The target is a chemotaxis protein from Brevibacillus: MNPIYFAYAQAVAKIGGAIRETANKYGEISSCKPETIDDIRAMKEGYQQLLKEFKSQKAELNSITAPGIVENEHAQLVNIFSEYIQATQSLINSLDIDNLKADTTMFEGGLEKQRLASAKIVAITKVMAEKLSK

The starting binder is a nanobody, numbered sequentially along its chain: QVQLVESGGGLVQAGGTLKLSCAASGSISSLNAMAWYRQAPGKQRELVASIDSRGSTNYADSVKGRFTISKDNAENTLYLRMNSLKPEDTAVYYCKALEYRRGSPYDYWGQGTQVTVSS

This is the structural model for those sequences.
């Protein structure tokens, strides 16, 4: 592999690993079965903290200069990750725990958009890996 | 999926007592929280009292010491006992439940019952 392509792939993979770790924590929160309203409040606060991690990781990803061969794909990756972050924010905003309110449509819409964005990230990173191996 | 129906509203003199009931169409023991809200004419809907699955209660400052929220899991019914009623308690009172089910939160609202406190 071209050394410039290898260095780029390593930088993206490092950020991708951090994103996966944050997503695992997100999944752990989502797998809990809350009993009390305080449990749901703690879930929301946990999601808010992980959203901060995702935003930092997006900024880090966006700061990487991509080789020309994957320049368009890198821009798409940043945009797709931004869609994931926006979906996460929407899901968090659906929970008005202090008023015992929840917007189920917004919450489930956020989950679906996260799932779609995750699938797009897998697809675009596969294309990038193929291009970089040439 | 849970239907809530309020009853027990009506006209009462200031200083009087009234007990609201909210019958649920299913088990309330699995609900994360239940609450009473009220909406007075020209005002925003406000939380009056809440009770969680473990029986912990919370009250708006304006009703503390006068109102008591309770529930009966066997009868699937939420209650609000209102003592020392004031004209400012006049409102439509709504029953509400929150349920986190299969990874998603769900709101359930009743249709409301009118409470009118005459001076």
């Amino acid at each position: 592999m071209n050394p410039i392509y290898f260095a780029y792939a390593q930088a993206v993979a490092k950020i991708g690993g951090a994103i996966r770790e944050t997503a695992n924590k997100y999944g752990e929160i989502s797998s809990c079965k809350p009993e009390t309203i305080d449990d749901i409040r703690a879930m929301k606060e946990g999601y808010q903290q992980l959203l901060k991690e995702f935003k930092s990781q997006k900024a880090e990803l966006n700061s990487i200069t991509a080789p020309g061969i994957v320049e368009n794909e890198h821009a798409q990756l940043v945009n797709i990750f931004s869609e994931y972050i926006q979906a996460t924010q929407s899901l968090i905003n659906s929970l008005d725990i202090d008023n015992l309110k929840a917007d189920t449509t917004m919450f489930e819409g956020g989950l679906e958009k996260q799932r779609l964005a995750s699938a797009k990230i897998v697809a675009i990173t596969k294309v990038m890996a193929e291009k970089l191996s040439k | 999926q849970v239907q809530l129906v309020e009853s027990g509203g009506g006209l009462v003199q200031a200083g009087g007592t009234l007990k609201l009931s909210c019958a649920a169409s299913g088990s309330i023991s699995s609900l994360n929280a239940m609450a009473w809200y009220r909406q007075a004419p020209g005002k925003q809907r406000e939380l009056v009292a809440s009770i969680d699955s473990r029986g912990s209660t919370n009250y708006a400052d304006s009703v503390k010491g006068r109102f008591t929220i309770s529930k009966d899991n066997a009868e699937n019914t939420l209650y609000l006992r209102m003592n020392s009623l004031k004209p400012e308690d006049t409102a439509v009172y709504y029953c509400k439940a929150l349920e986190y089910r299969r990874g998603s939160p769900y709101d359930y609202w009743g249709q409301g019952t009118q409470v009118t406190v005459s001076s």

Every structure here, and every gain, loss or tie in binding, is computed rather than measured.

## A ring at position 107

Does D107F help or hurt? It is predicted to hurt. In the binder's CDR3 loop, D107 rests against the target's K101 and A102 and hydrogen-bonds to the A102 backbone. Phenylalanine adds contact with target L100 but cannot make that bond, and binder N32, K96 and Y106 each lose an interaction too. The extra packing apparently fails to cover those losses.

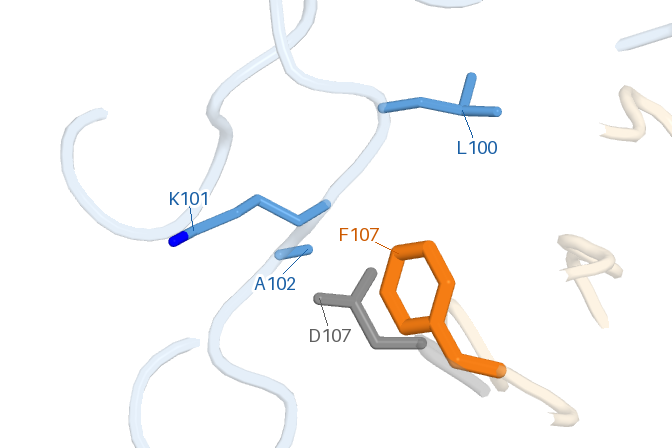
D107F beside target L100, K101 and A102, with the old side chain in gray, the new one in orange and the target's residues in blue. Only one of the repeated predictions is pictured each time, with dashes for its possible hydrogen bonds; a bond that most other predictions lack is treated as absent in the text.

## A longer acid at position 107

After D107E, how does the mutant compare with its parent, the best design so far? Predicted binding is comparable. Glutamate keeps the charge, the contacts with target K101 and A102, and the backbone hydrogen bond, although binder K96 slips off K101. There seems to be room for the extra carbon but no reward for it, so the starting design remains the parent.

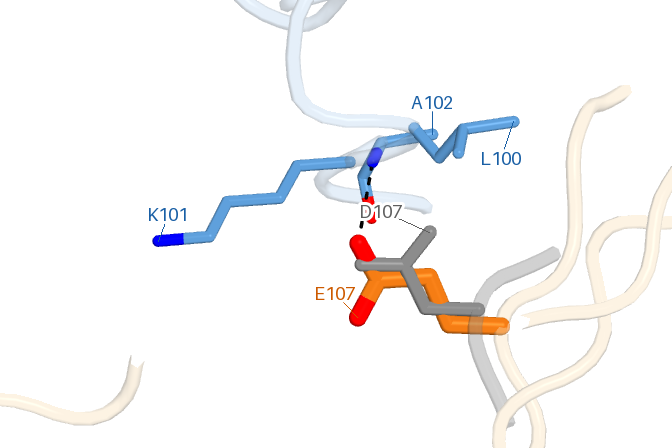
D107E beside target L100, K101 and A102.

## Lysine at position 100

Does Y100K reduce affinity for the target? Yes, predicted affinity falls. Binder Y100, in CDR3, lies on a nonpolar patch formed by target P34, I40 and M43. Lysine trades M43 for target F107, while binder S104 loses touch with F107 and binder Y106 loses its hydrogen bond to target E108. A flexible, charged chain probably covers this patch less well than a ring.

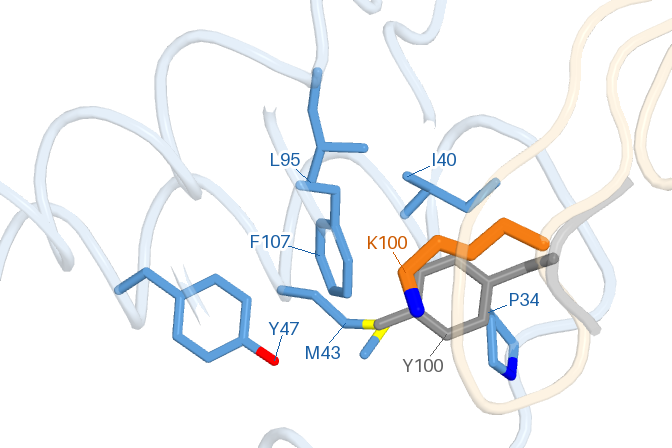
Y100K among target P34, I40, M43 and F107.

## Phenylalanine at position 98

Could L98F weaken the interaction? That is unlikely, as it is predicted to strengthen it. Binder L98, also in CDR3, only grazes target I37, I40, L100 and A102. Phenylalanine settles against all four, plus K101. Filling this largely hydrophobic space appears to outweigh the losses nearby, which include the hydrogen bond from binder D107 to target A102. This mutant becomes the parent.

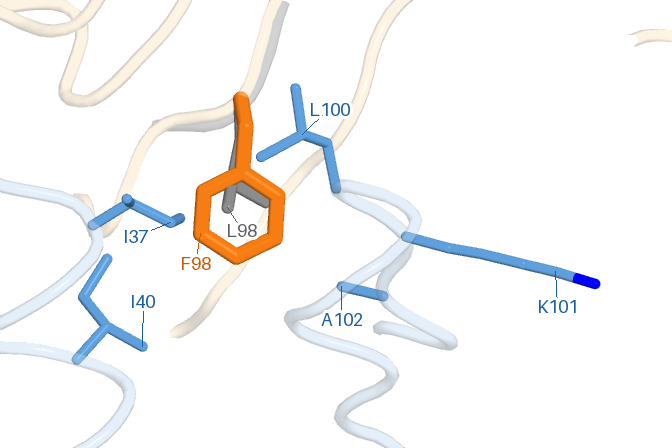
L98F among target I37, I40, L100, K101 and A102.

## Serine at position 98

Is F98S a help or a hindrance? It is predicted to hurt badly. Small, polar serine replaces the ring that spans target I37, I40 and the loop from L100 to A102. The mutant cannot be placed reliably on the target, so its contacts are unknown, but losing so much hydrophobic surface is a plausible cause.

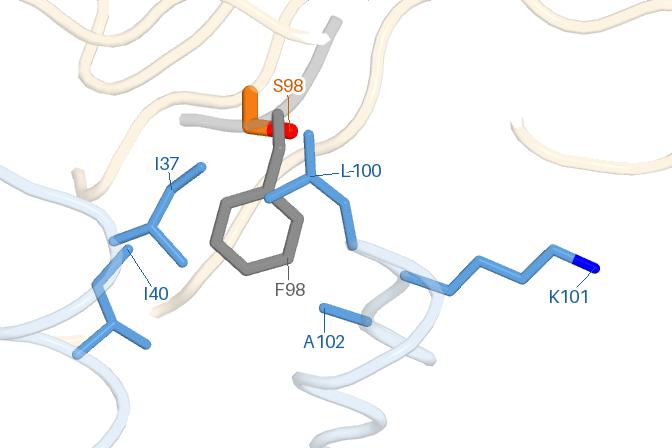
F98S with target I37, I40, L100, K101 and A102.

## Isoleucine at position 105

With P105I, how does the binder measure up to the parent? Its modelled binding is far worse. P105 in CDR3 touches target L95, A102 and F107, and its backbone hydrogen-bonds to target T104. No trustworthy arrangement emerges for the mutant, so contacts cannot explain the drop. One possibility is that isoleucine, which branches right beside the backbone, fits this stretch of loop poorly.

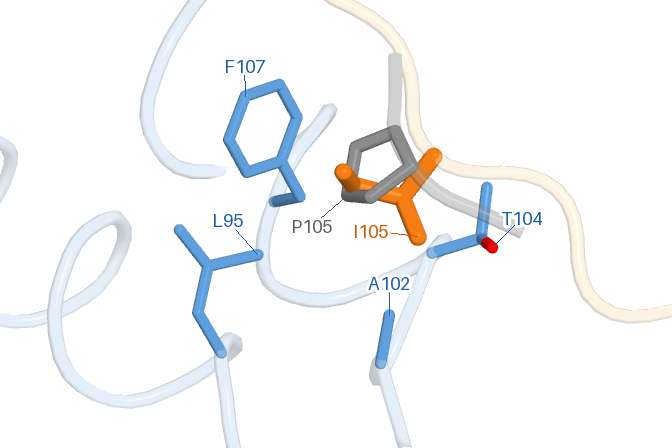
P105I with target L95, A102, T104 and F107.

## Glutamine at position 98

Does F98Q lower the binder's affinity? Yes, the computed affinity drops. Glutamine merely brushes target I40, L100, K101 and A102, and no longer reaches I37. A few contacts form elsewhere, but binder N32 and K96 each give up a hydrogen bond. A polar amide seems a poor substitute for a ring among these nonpolar side chains, and F98 stays.

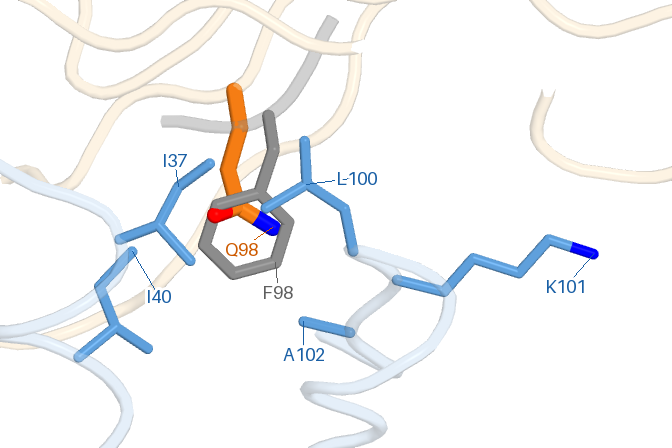
F98Q with target I37, I40, L100, K101 and A102.

## Tryptophan at position 52

Might D52W loosen the binder's hold? Yes, it is expected to weaken binding greatly. D52 in CDR2 sits against target T36, whereas the tryptophan mutant has no dependable modelled position on the target. The double ring may be too bulky here, or the aspartate may help shape its own loop. This one mutation cannot separate those explanations.

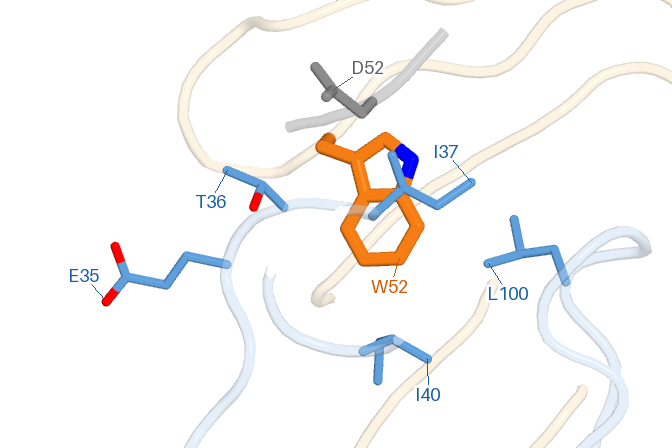
D52W with target E35, T36 and I37.

## Tryptophan at position 106

Does Y106W help or hurt? Neither, according to the prediction. Y106 in CDR3 leans on target T104 and hydrogen-bonds to target E108. Tryptophan keeps the first interaction and loses the second. Either that bond contributes little or the larger ring makes up for it, and the parent keeps its tyrosine.

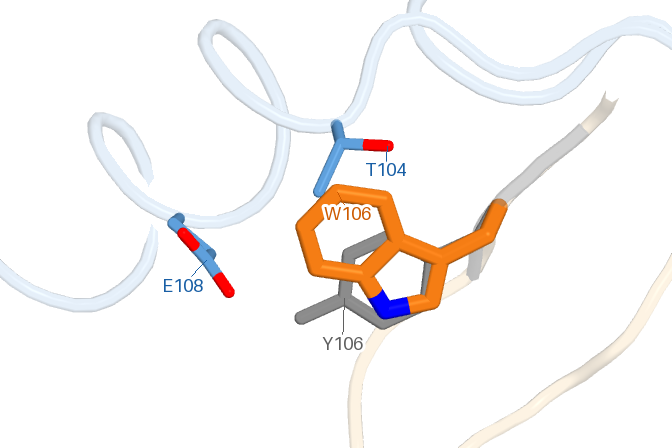
Y106W beside target T104 and E108.

## An acid at position 32

How does the N32D mutant compare with the parent? It is predicted to bind far worse. N32 in CDR1 hydrogen-bonds to the backbone of target P34 and E35. Aspartate retains the contact with target I40 but loses both bonds, even as binder D107 regains its bond to target A102. Asparagine can donate hydrogen bonds to backbone carbonyls and charged aspartate cannot, which likely explains the cost of such a similar shape.

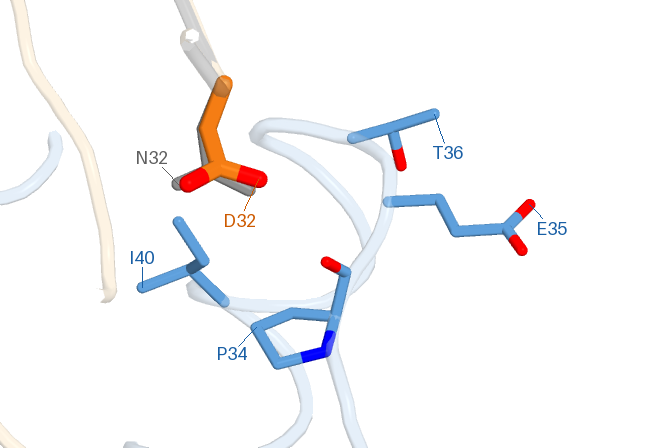
N32D beside target P34, E35, T36 and I40.

## Phenylalanine at position 105

Does P105F cost the binder affinity? No, it raises the predicted affinity. Phenylalanine keeps proline's contacts with target L95 and F107 and the backbone bond to T104, and it gives up A102 to reach I40 and M43. Binder Y100 also gains a hydrogen bond to the backbone of target S30, and binder D107 recovers its bond to A102. The ring probably fills the hydrophobic space between the target's helices more fully. P105F joins L98F in the parent.

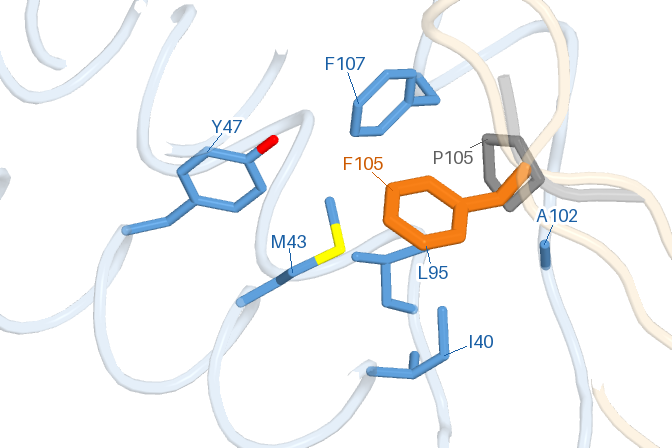
P105F among target I40, M43, Y47, L95, A102 and F107.

## Lysine at position 53

Could S53K weaken binding? Probably not, since the modelled strength stays similar. S53 in CDR2 hydrogen-bonds to the backbone of target E35. Lysine instead lies against that residue, forming no salt bridge despite their opposite charges. The exchange looks roughly even, and the mutation is not carried forward.

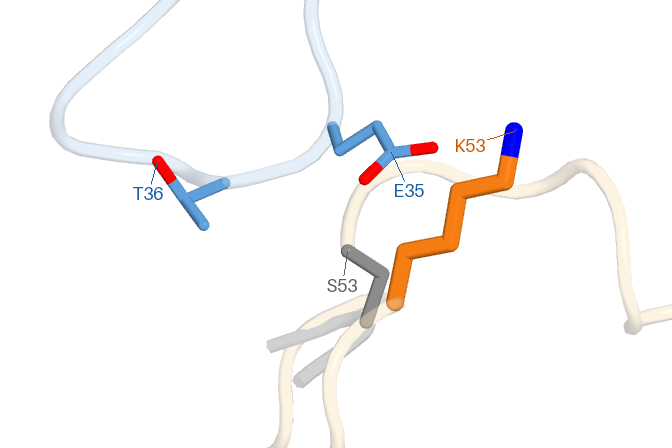
S53K beside target E35 and T36.

## Asparagine at position 54

Does R54N do good or harm? The prediction shows neither. R54 in CDR2 forms a salt bridge with target E35 and touches T36, while asparagine keeps only the T36 contact. Surface salt bridges often add little because water already solvates both charges well, and that may be true here. The parent retains R54.

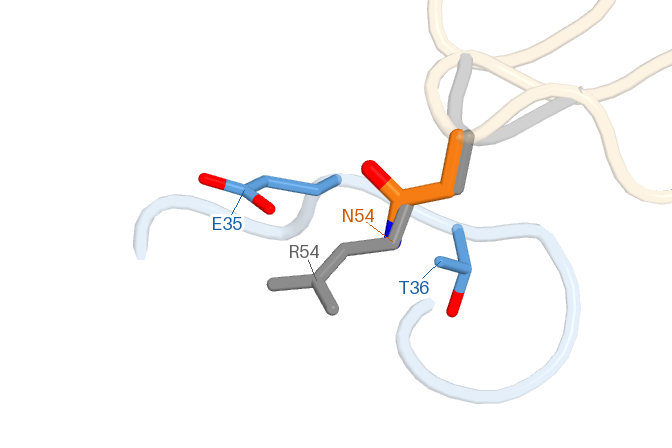
R54N beside target E35 and T36.

## Methionine at position 98

Following F98M, how does binding compare with the parent's? It is computed to be far worse. Methionine still meets target L100 and K101 but loses the ring's contacts with I37 and I40. Binder K96 also loses its bond to target N99, and a few new contacts with target K101 and A102 do not compensate. Hydrophobicity alone seems insufficient: this side chain apparently has to bridge the target's loop and helix.

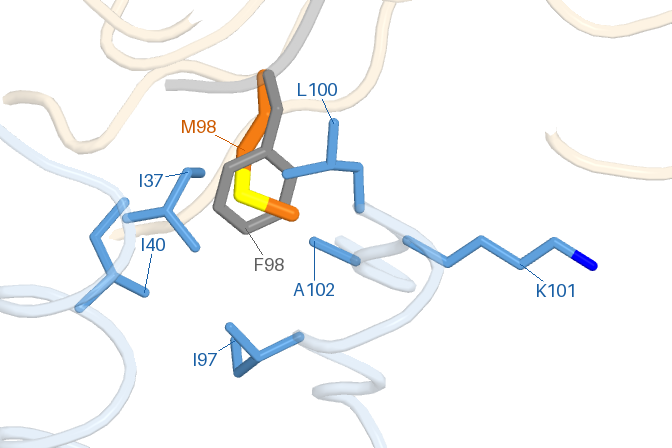
F98M with target I37, I40, L100 and K101.

## Leucine at position 106

Does Y106L reduce affinity? Yes, it is predicted to. Leucine loses tyrosine's hydrogen bond to target E108 and hardly reaches T104, and binder K96 loses its bond to target N99. Because tryptophan gives up the E108 bond without a penalty, the missing flat ring against T104 is the likelier problem.

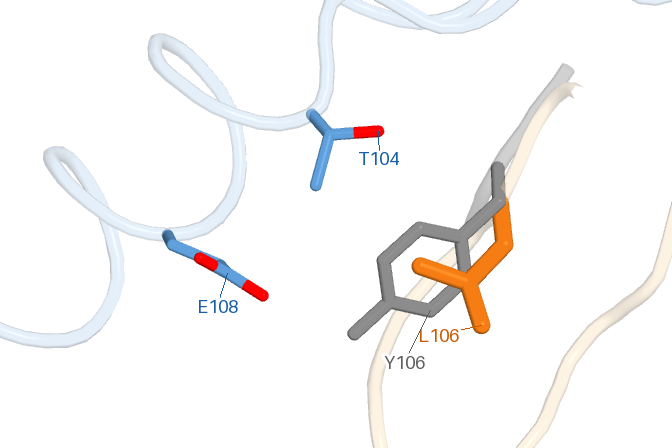
Y106L beside target T104 and E108.

## Asparagine at position 105

Could F105N undermine the interaction? Yes, the expected weakening is severe. The parent's F105 nestles among target I40, M43, L95 and F107. With asparagine there is no reliable model of the complex from which to read contacts, but a short polar side chain is presumably ill suited to such oily surroundings.

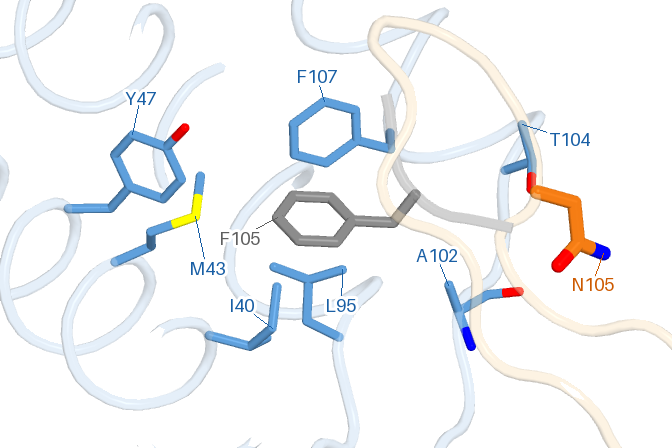
F105N laid onto the parent's pose, with target I40, M43, L95 and F107.

## Leucine at position 96

Does K96L help or hurt? It helps predicted binding. K96, at the base of CDR3, touches target L100 and hydrogen-bonds to the backbone of N99 and L100. Leucine keeps only the packing, and binder D107 loses its bond to target A102. In return, binder F98 reaches target I97 and the binder's framework residue W109 meets target K101. Better packing, perhaps with relief from partly burying a charge, seems worth more than the lost bonds. K96L is carried into the parent.

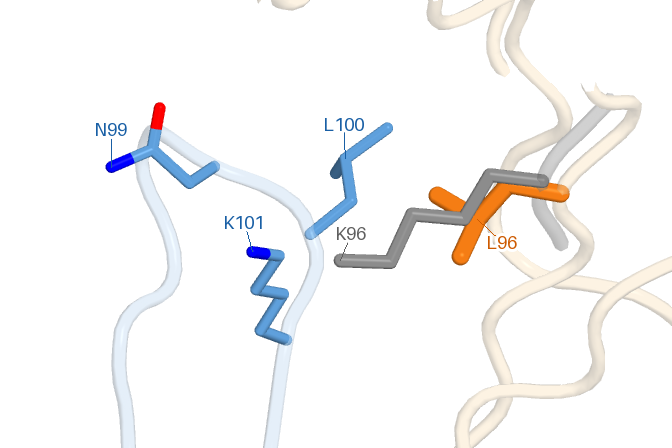
K96L beside target N99, L100 and K101.

## Tyrosine at position 103

With G103Y, how does the mutant stand against the parent? Its predicted binding is about the same. G103 in CDR3 only skims target F107 and L111, whereas tyrosine rests on target S30. A ring against a small polar residue may bury too little hydrophobic surface to matter, and the glycine stays.

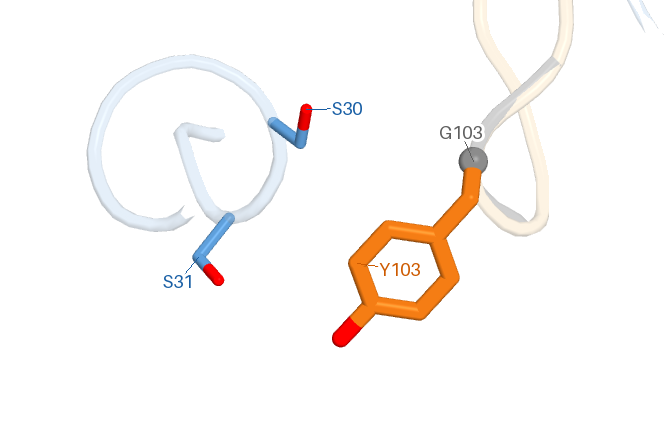
G103Y beside target S30 and S31.

## What this target wants

The best design overall is K96L+L98F+P105F, predicted to bind far better than the starting nanobody: QVQLVESGGGLVQAGGTLKLSCAASGSISSLNAMAWYRQAPGKQRELVASIDSRGSTNYADSVKGRFTISKDNAENTLYLRMNSLKPEDTAVYYCLAFEYRRGSFYDYWGQGTQVTVSS

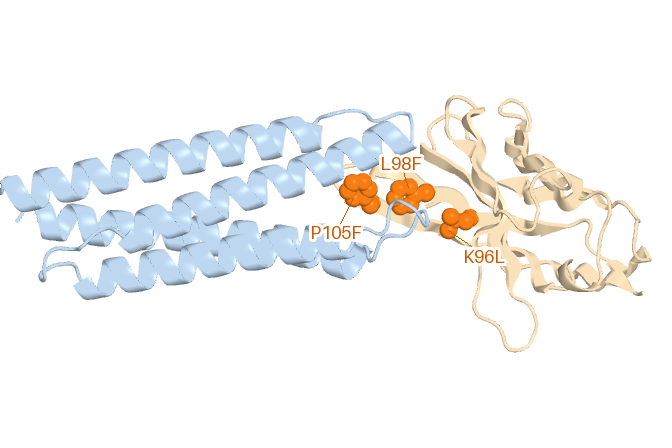
The whole final complex, with the target in pale blue, the binder in pale orange and the side chains of K96L+L98F+P105F as orange spheres.

The predictions favor a CDR3 that fills the target's hydrophobic surface with aromatic rings. Binder F98 links target I37 and I40 to the loop around L100, and leucine, methionine, glutamine and serine all fall short there. Binder F105 reaches target I40, M43, L95 and F107, where proline does less well and isoleucine and asparagine fare very badly. Around these two rings, the favored binder has leucine at 96 and tyrosine at 100 in preference to lysine, an aromatic side chain at 106, and an acid rather than phenylalanine at 107.

Polar contacts appear to differ widely in value. The predictions strongly favor keeping binder N32 as a hydrogen-bond donor to the target backbone, and avoiding both aspartate there and tryptophan in place of D52. They are indifferent to the mutations tried at binder positions 53, 54 and 103, even one that removes a salt bridge.